Side-chain changes in an antibody against a glutaredoxin domain-containing protein

An arginine on a helix of the target, a glutaredoxin domain-containing protein, marked the centre of this site, where acidic heavy-chain residues and aromatic light-chain residues of an antibody Fv converged.

Target sequence: MLEIFGWDPEDFRCGPCLKAKRLAETRGMVYDFIPLAKEKIEENHALNREELEKRMAEHAIELKTLPQIFFDGKLIGGFDDFKAKIQALEEERWNRM

Starting design: VH: QVQLQQWGAGLLKPSETLSLTCAVYGGSFNSYLWSWIRQPPGKGLEWIGEIFRSGGTDYNPSLKSRVTMSVDTSKNQFSLKVSSVTAADTAVYFCARDGTGPPLMGVWGKGTTVTVSS VL: QSVLTQPPSASGTPGQRVSISCSGSSSDFFSANVWWYQQLPGTAPKLLIFANNQRPSGVPDRFSGSKSGTSASLAISGLRSEDEADYYCAAYEFDNDAYVFGTGTKVTVL

Folding the sequences together gives this model.
Amino acid sequence: MLEIFGWDPEDFRCGPCLKAKRLAETRGMVYDFIPLAKEKIEENHALNREELEKRMAEHAIELKTLPQIFFDGKLIGGFDDFKAKIQALEEERWNRM
Amino acid sequence: QVQLQQWGAGLLKPSETLSLTCAVYGGSFNSYLWSWIRQPPGKGLEWIGEIFRSGGTDYNPSLKSRVTMSVDTSKNQFSLKVSSVTAADTAVYFCARDGTGPPLMGVWGKGTTVTVSS
Amino acid sequence: QSVLTQPPSASGTPGQRVSISCSGSSSDFFSANVWWYQQLPGTAPKLLIFANNQRPSGVPDRFSGSKSGTSASLAISGLRSEDEADYYCAAYEFDNDAYVFGTGTKVTVL
């Protein structure tokens, strides 16, 4: 299960968050988008931030940027890490054709 | 229901700047991406670019040097400029709403015919 | 930038099945979902199929899509005169952060 922690688009513009969702959608990957907020923080945003900070701490990583992408509970990283991982898997599969 | 209305100058001379505007009615403006697509006479669709809110843009690499998109969030409008036009820029230009993730241009304007004299 | 190649035309008589291919040659396209648009004469494109094989509400089930590796296909079963249109596949190309439309196929109902 792919989990994308990102900025709520109703609260804050986040190009990499959009691109992460787009990559998942264009590759037919089922995902949950888990919104955080900067300015219009609601209860769900606060709970999501607590969860993300806890999971990042379990990886010994300080939360600095969004998005943060997890697959089956394991941290992939931000959008660039997610894109690079997918591109590498696709190239490996393509080269084995 | 979301509707897109578009307008702008339809007849240009070479070297002029094409300028089109698209207004969004009946839906959220800030939660979607907004695209321009063009279609030369008798030819296929060409994606020009997209904009998210008032800042994030991506442009077709083949057009990037001549294209600028902008938004006016107070009016729920987004605009296209194409500089230094030639006859090759003659086309029907469409605005469209795209999703926040998938490439889902499911709501389109009716099109504006732009002719650049040769 | 990659090209999504479609046959320039396809034709059938009412009631027949017509298939349109969409081919790409990159690793980007190999794993990509494909969208399909219908464009009736003199109108804006309309989303027909998304995510390879999903139909938006209001699209008849005689339209179907599939994707396998380097090729996607749109099929129209039970062809009707109102299906005479241009059809475009589309995909998102991450190497260029850009949408790419296919070359287009004109479907003629004979």

That residue, target Arg22, formed salt bridges with heavy-chain Glu50 and Asp98 and lay against light-chain Tyr92 and Tyr99. Numbering here runs sequentially along each chain, without an antibody scheme. All structures and outcomes were computed, and none was confirmed by experiment.

1. Heavy-chain Asp58Trp was predicted to impair binding greatly relative to the starting design. The aspartate, in CDR-H2, had formed a salt bridge with target Lys19. The variant could not be placed reliably, so its contacts were unknown, but a bulky, neutral ring could not have supplied that charge pairing.

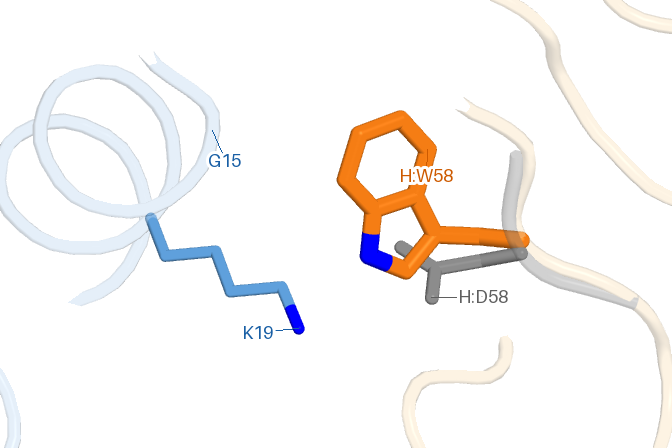
Heavy-chain Asp58Trp overlaid on the earlier pose, with the old side chain gray, the new one orange, and target Gly15 and Lys19 blue. Only one of the repeated predictions is pictured each time, with dashes for its possible hydrogen bonds; the text follows the consensus of the predictions, so the two can differ.

2. Light-chain Phe94Ile ranked far better than the start and was carried forward. In CDR-L3, phenylalanine had rested against target Arg22, Leu23 and Arg27, with a backbone hydrogen bond to Lys83. Isoleucine packed against target Leu23, Arg27, Lys83, Ile86 and Gln87, suggesting that its branched shape fitted better between the helices. Elsewhere, heavy-chain Ser54 met target Arg13, while target Arg27 gained contact with light-chain Ala32 and lost its salt bridge to light-chain Asp28.

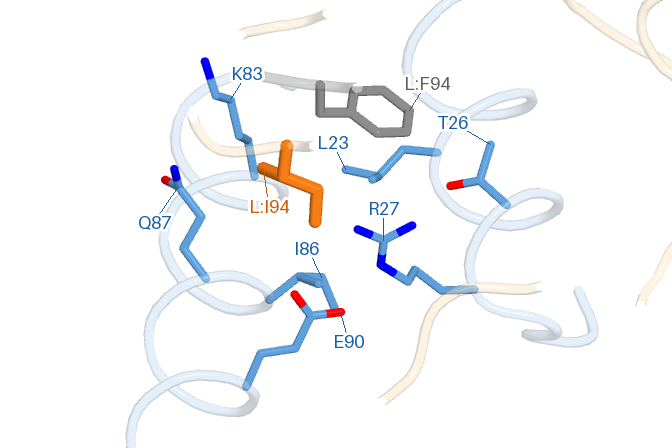
Light-chain Phe94Ile among target Leu23, Arg27, Lys83, Ile86 and Gln87.

3. Heavy-chain Leu33Trp was much less likely to bind, by the model, than the best design so far. This CDR-H1 leucine had only grazed target Lys19 and Arg22. Tryptophan pressed against Lys19, but heavy-chain Ser28 lost its hydrogen bond to target Glu10, and heavy-chain Leu104 left target Arg22. The large ring probably displaced its neighbours.

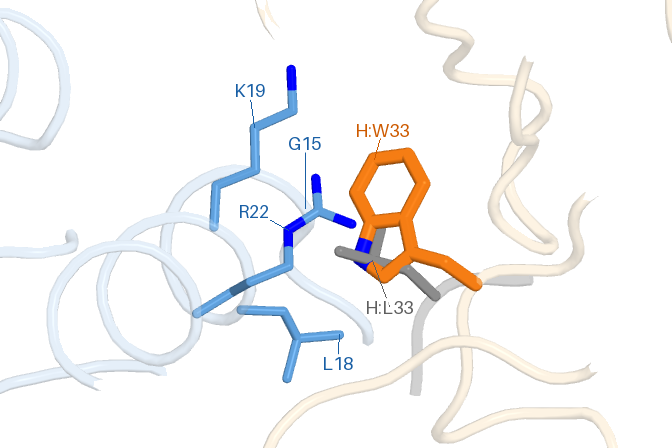
Heavy-chain Leu33Trp beside target Leu18, Lys19 and Arg22.

4. Heavy-chain Gly99Leu ranked worse. The CDR-H3 glycine had lain just within reach of target Arg22 and Glu25. Leucine found no stable partner, and heavy-chain Leu104 lost its packing with Arg22, so the loop may have needed glycine's small size or backbone freedom.

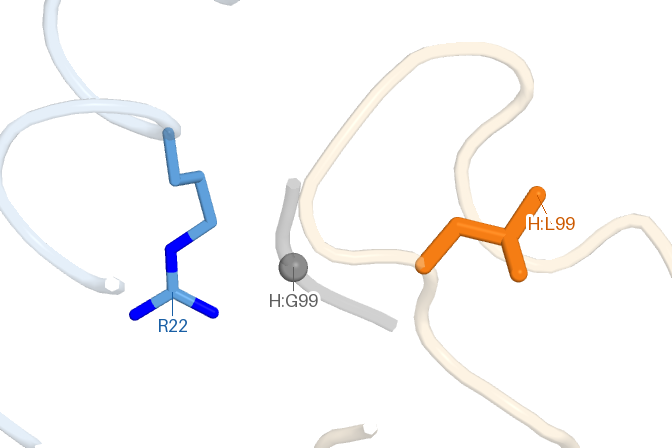
Heavy-chain Gly99Leu near target Arg22.

5. Light-chain Ser31Pro was predicted to impair binding severely. In CDR-L1, serine had touched target Glu90 and hydrogen-bonded to Arg93. No dependable structure of the complex emerged, though proline's missing hydroxyl and constrained backbone were both plausible causes.

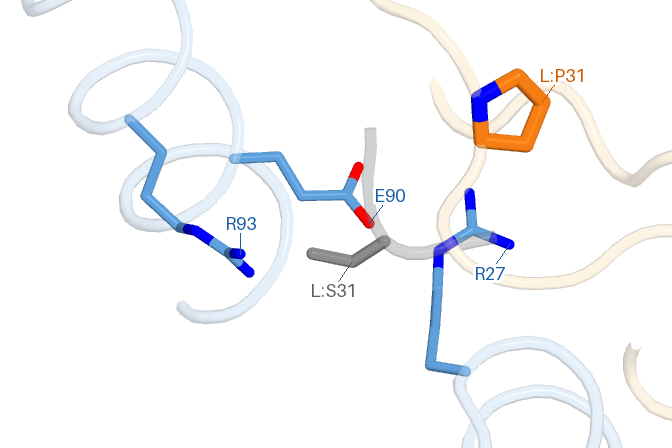
Light-chain Ser31Pro overlaid on the earlier pose, with target Arg27, Glu90 and Arg93.

6. The design with heavy-chain Phe52Leu/light-chain Asp97Tyr ranked far worse. In the best design so far, the CDR-H2 phenylalanine lay against target Cys14 and Gly15; leucine merely brushed Gly15, Leu18 and Lys19. In CDR-L3, tyrosine replaced a salt bridge to target Lys83 with a hydrogen bond and packing against Lys83 and Phe79. Heavy-chain Ser28, Ser54 and Leu104 also lost contacts, although heavy-chain Leu33 gained target Arg22. The lost charge pair may have mattered, but the two changes could not be separated.

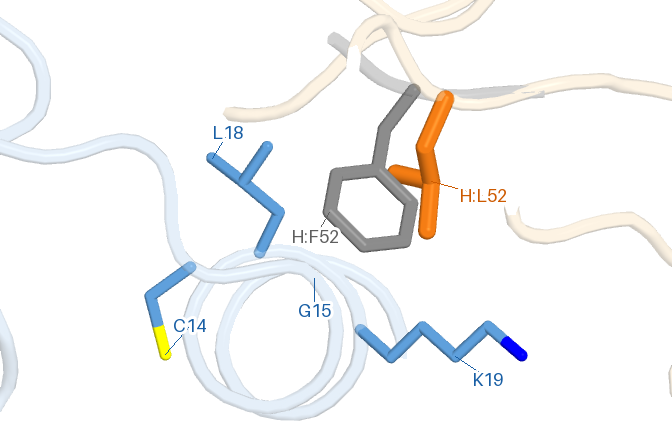
Heavy-chain Phe52Leu with target Cys14, Gly15, Leu18 and Lys19.

7. Heavy-chain Leu33Tyr made binding less likely, by the model. Where leucine had made only glancing contact, tyrosine packed against target Leu18 and Lys19, and light-chain Asp28 regained its salt bridge. However, heavy-chain Ser28 and Ser54 lost target Glu10 and Arg13 respectively, and light-chain Thr70 lost target Trp94. As with tryptophan, a ring here seemed to gain local contact at a cost elsewhere.

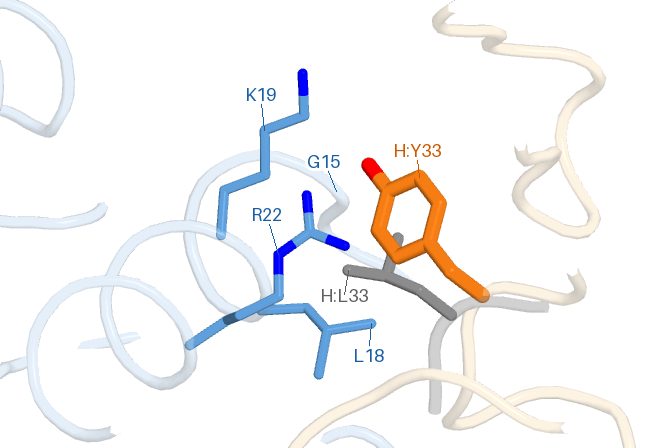
Heavy-chain Leu33Tyr beside target Leu18, Lys19 and Arg22.

8. Light-chain Ile94Ala ranked worse. Alanine only skimmed target Leu23, Arg27, Lys83 and Gln87 and no longer reached Ile86, while heavy-chain Ser54 lost target Arg13. A methyl group was probably too small for the space isoleucine had filled.

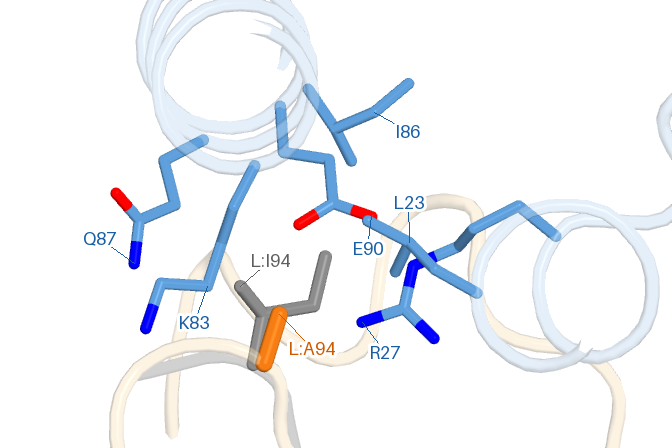
Light-chain Ile94Ala among target Leu23, Arg27, Lys83, Ile86 and Gln87.

9. With light-chain Asp97Arg, the model found binding far less likely. Aspartate had paired with target Lys83, so reversing the charge presumably turned attraction into repulsion. The variant's placement was too uncertain to check this.

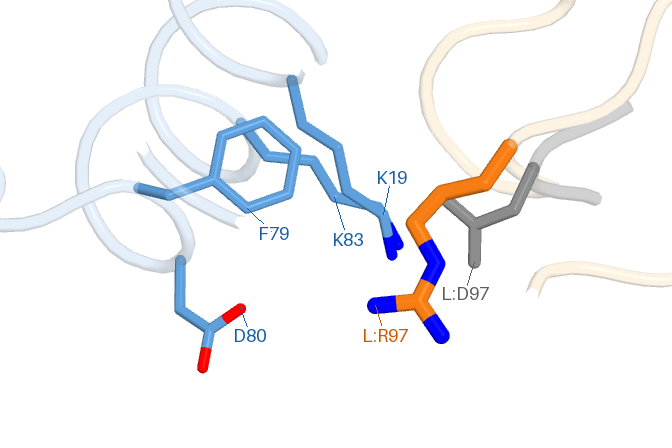
Light-chain Asp97Arg overlaid on the earlier pose, with target Lys19, Phe79, Asp80 and Lys83.

10. Light-chain Ile94Pro ranked far worse. Proline kept target Leu23, Arg27 and Lys83 but gave up Ile86 and Gln87. Light-chain Ala32 left target Arg27, while heavy-chain Thr100 gained target Arg22. Since alanine had packed less yet suffered less, proline's rigid backbone may have added a penalty of its own.

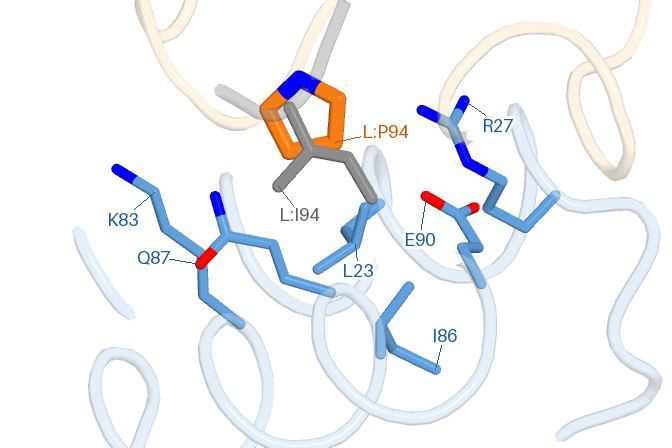
Light-chain Ile94Pro among target Leu23, Arg27, Lys83, Ile86 and Gln87.

11. Heavy-chain Phe52Asp was predicted to improve binding greatly, and joined light-chain Ile94 in the best design so far. The ring's packing against target Cys14 and Gly15 gave way to faint contact with Gly15 and Leu18, which did not itself explain the gain. Heavy-chain Ser31 and Leu33 now met target Pro9 and Arg22 respectively. A small acidic residue may have suited this basic neighbourhood and let CDR-H1 settle closer.

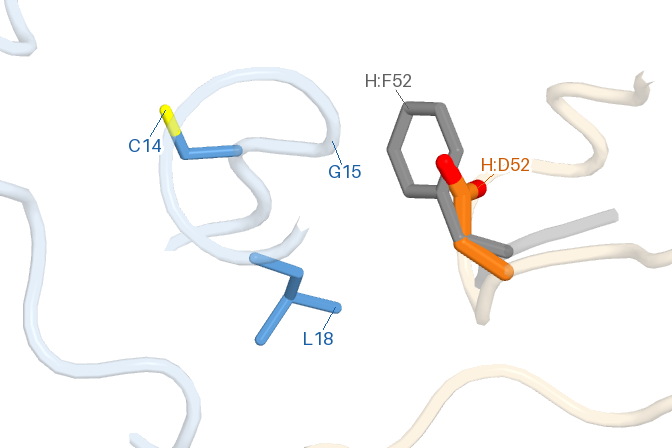
Heavy-chain Phe52Asp with target Cys14, Gly15 and Leu18.

12. Heavy-chain Ser31Asp ranked worse than that design. Aspartate stayed against target Pro9 but traded serine's hydrogen bond to Glu10 for a salt bridge to Lys21. Heavy-chain Ser28 and Asn30 also lost their bonds to Glu10, light-chain Tyr99 lost its bond to target Arg22, and heavy-chain Arg53 came near the like-charged target Arg13. Repelling Glu10 probably cost more than the new bridge returned.

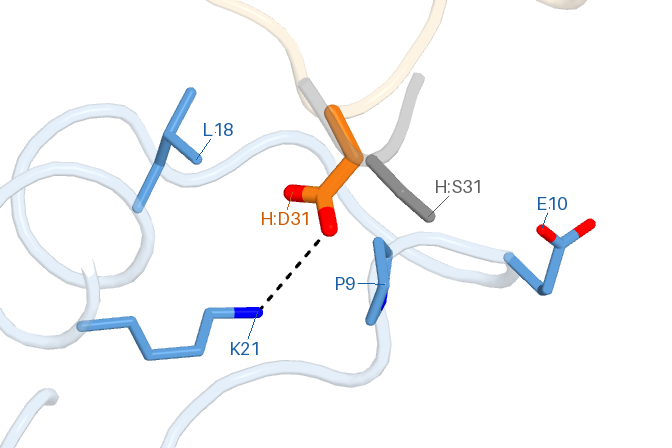
Heavy-chain Ser31Asp with target Pro9, Glu10, Leu18 and Lys21.

13. Heavy-chain Arg53Pro/light-chain Tyr99Trp was more likely to bind, by the model, and both changes were kept. The CDR-H2 arginine had hydrogen-bonded to the backbone of target Pro9 and lain against Arg13; proline packed against Arg13 and Leu18 without bringing a like charge. In CDR-L3, tryptophan exchanged tyrosine's hydrogen bond to target Arg22 for contact with Thr26. Heavy-chain Asn30, Leu33 and Asp52 gained packing, although that asparagine and light-chain Asn33 lost hydrogen bonds to target Glu10 and Glu25 respectively. Neither change could be credited alone.

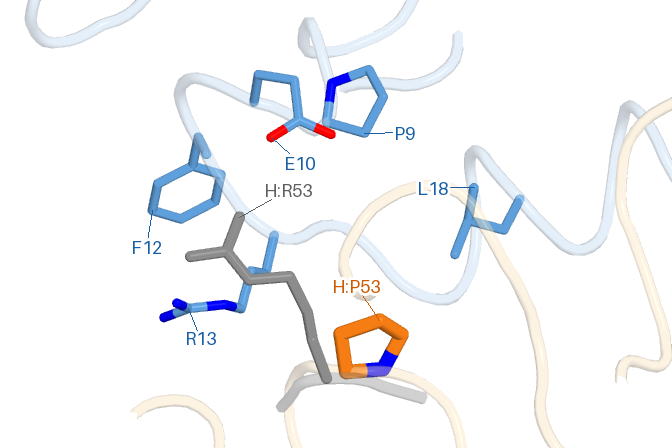
Heavy-chain Arg53Pro with target Pro9, Arg13 and Leu18.

14. Light-chain Tyr92Phe ranked about level with the best design so far and was not adopted. This CDR-L3 position lost its hydrogen bond to target Arg22 but kept its packing against Arg22 and Thr26 and its backbone bond to Arg27. The hydroxyl therefore appeared dispensable.

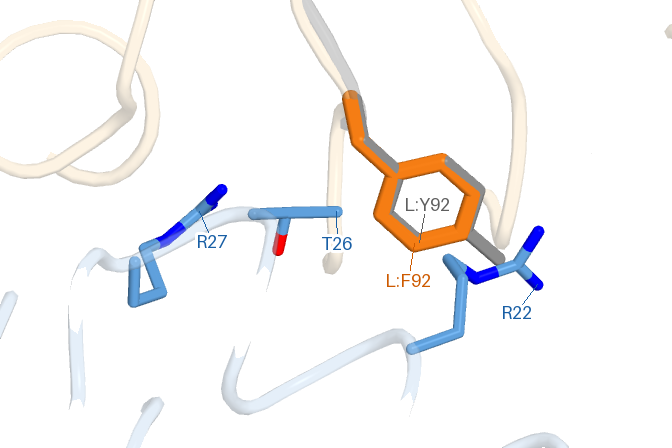
Light-chain Tyr92Phe with target Arg22, Thr26 and Arg27.

15. Heavy-chain Tyr32Val left predicted binding essentially unchanged, and tyrosine stayed. Either side chain only brushed target Leu18, suggesting a peripheral role for this CDR-H1 position. Heavy-chain Ser31 lost its bond to target Glu10, and light-chain Asn33 its packing against target Thr26, without evident cost.

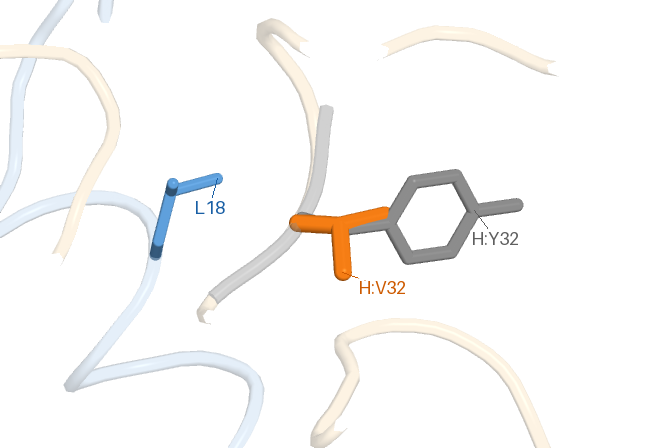
Heavy-chain Tyr32Val near target Leu18.

16. Heavy-chain Leu33Val/light-chain Ser27Thr ranked about the same and was set aside. Valine kept target Leu18 but released Lys19 and Arg22, while heavy-chain Asp52 gained a salt bridge to Lys19. In CDR-L1, threonine stayed against target Trp94 without serine's hydrogen bond to Glu91. The gain may have offset the losses.

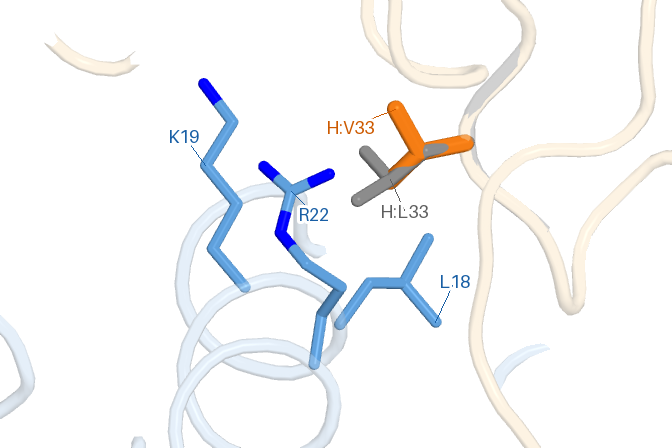
Heavy-chain Leu33Val beside target Leu18, Lys19 and Arg22.

17. Light-chain Ser27Asp was about as likely to bind, by the model, so serine remained. Aspartate lay against target Glu91 and Trp94 but made no hydrogen bond to Glu91. Together with the threonine variant, this suggested that the bond contributed little.

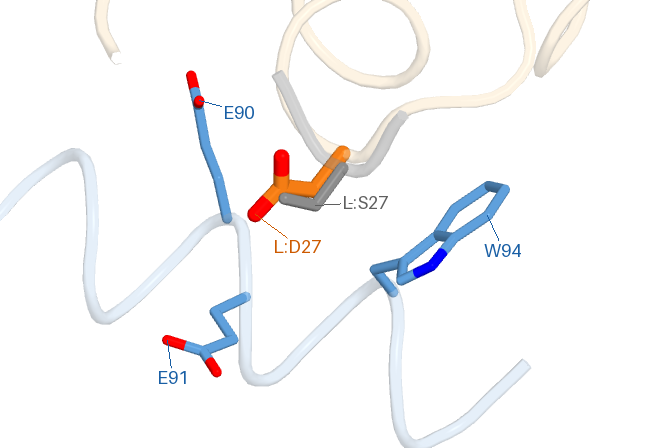
Light-chain Ser27Asp with target Glu90, Glu91 and Trp94.

The best design overall was design 13, which carried heavy-chain Phe52Asp/Arg53Pro and light-chain Phe94Ile/Tyr99Trp and ranked far better than the start.

Final design: VH: QVQLQQWGAGLLKPSETLSLTCAVYGGSFNSYLWSWIRQPPGKGLEWIGEIDPSGGTDYNPSLKSRVTMSVDTSKNQFSLKVSSVTAADTAVYFCARDGTGPPLMGVWGKGTTVTVSS VL: QSVLTQPPSASGTPGQRVSISCSGSSSDFFSANVWWYQQLPGTAPKLLIFANNQRPSGVPDRFSGSKSGTSASLAISGLRSEDEADYYCAAYEIDNDAWVFGTGTKVTVL

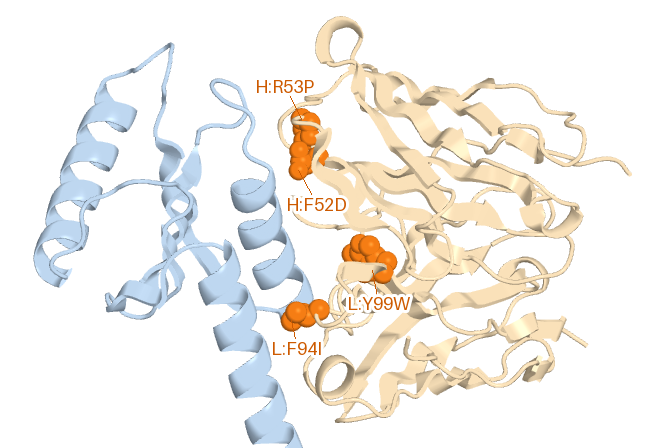
The whole final complex, with the target pale blue, the binder pale orange and side chains that differ from the start as orange spheres.

The predictions favored acidic side chains facing the target's basic ones: heavy-chain Asp58 at Lys19 and light-chain Asp97 at Lys83. Heavy-chain Glu50 and Asp98 paired similarly with target Arg22, though neither was varied. The largest predicted gains came from a branched, hydrophobic isoleucine at light-chain 94, between the target's helices, and a small aspartate at heavy-chain 52. Heavy-chain Pro53 and light-chain Trp99 were favored as a pair.

The predictions also favored a modest aliphatic residue at heavy-chain 33, glycine at heavy-chain 99 and serine at position 31 of both chains, while heavy-chain 32 and light-chain 27 and 92 tolerated the changes tried. They weighed against large rings at heavy-chain 33 or 58, proline at light-chain 31 or 94, and like charges beside target Glu10 or Lys83.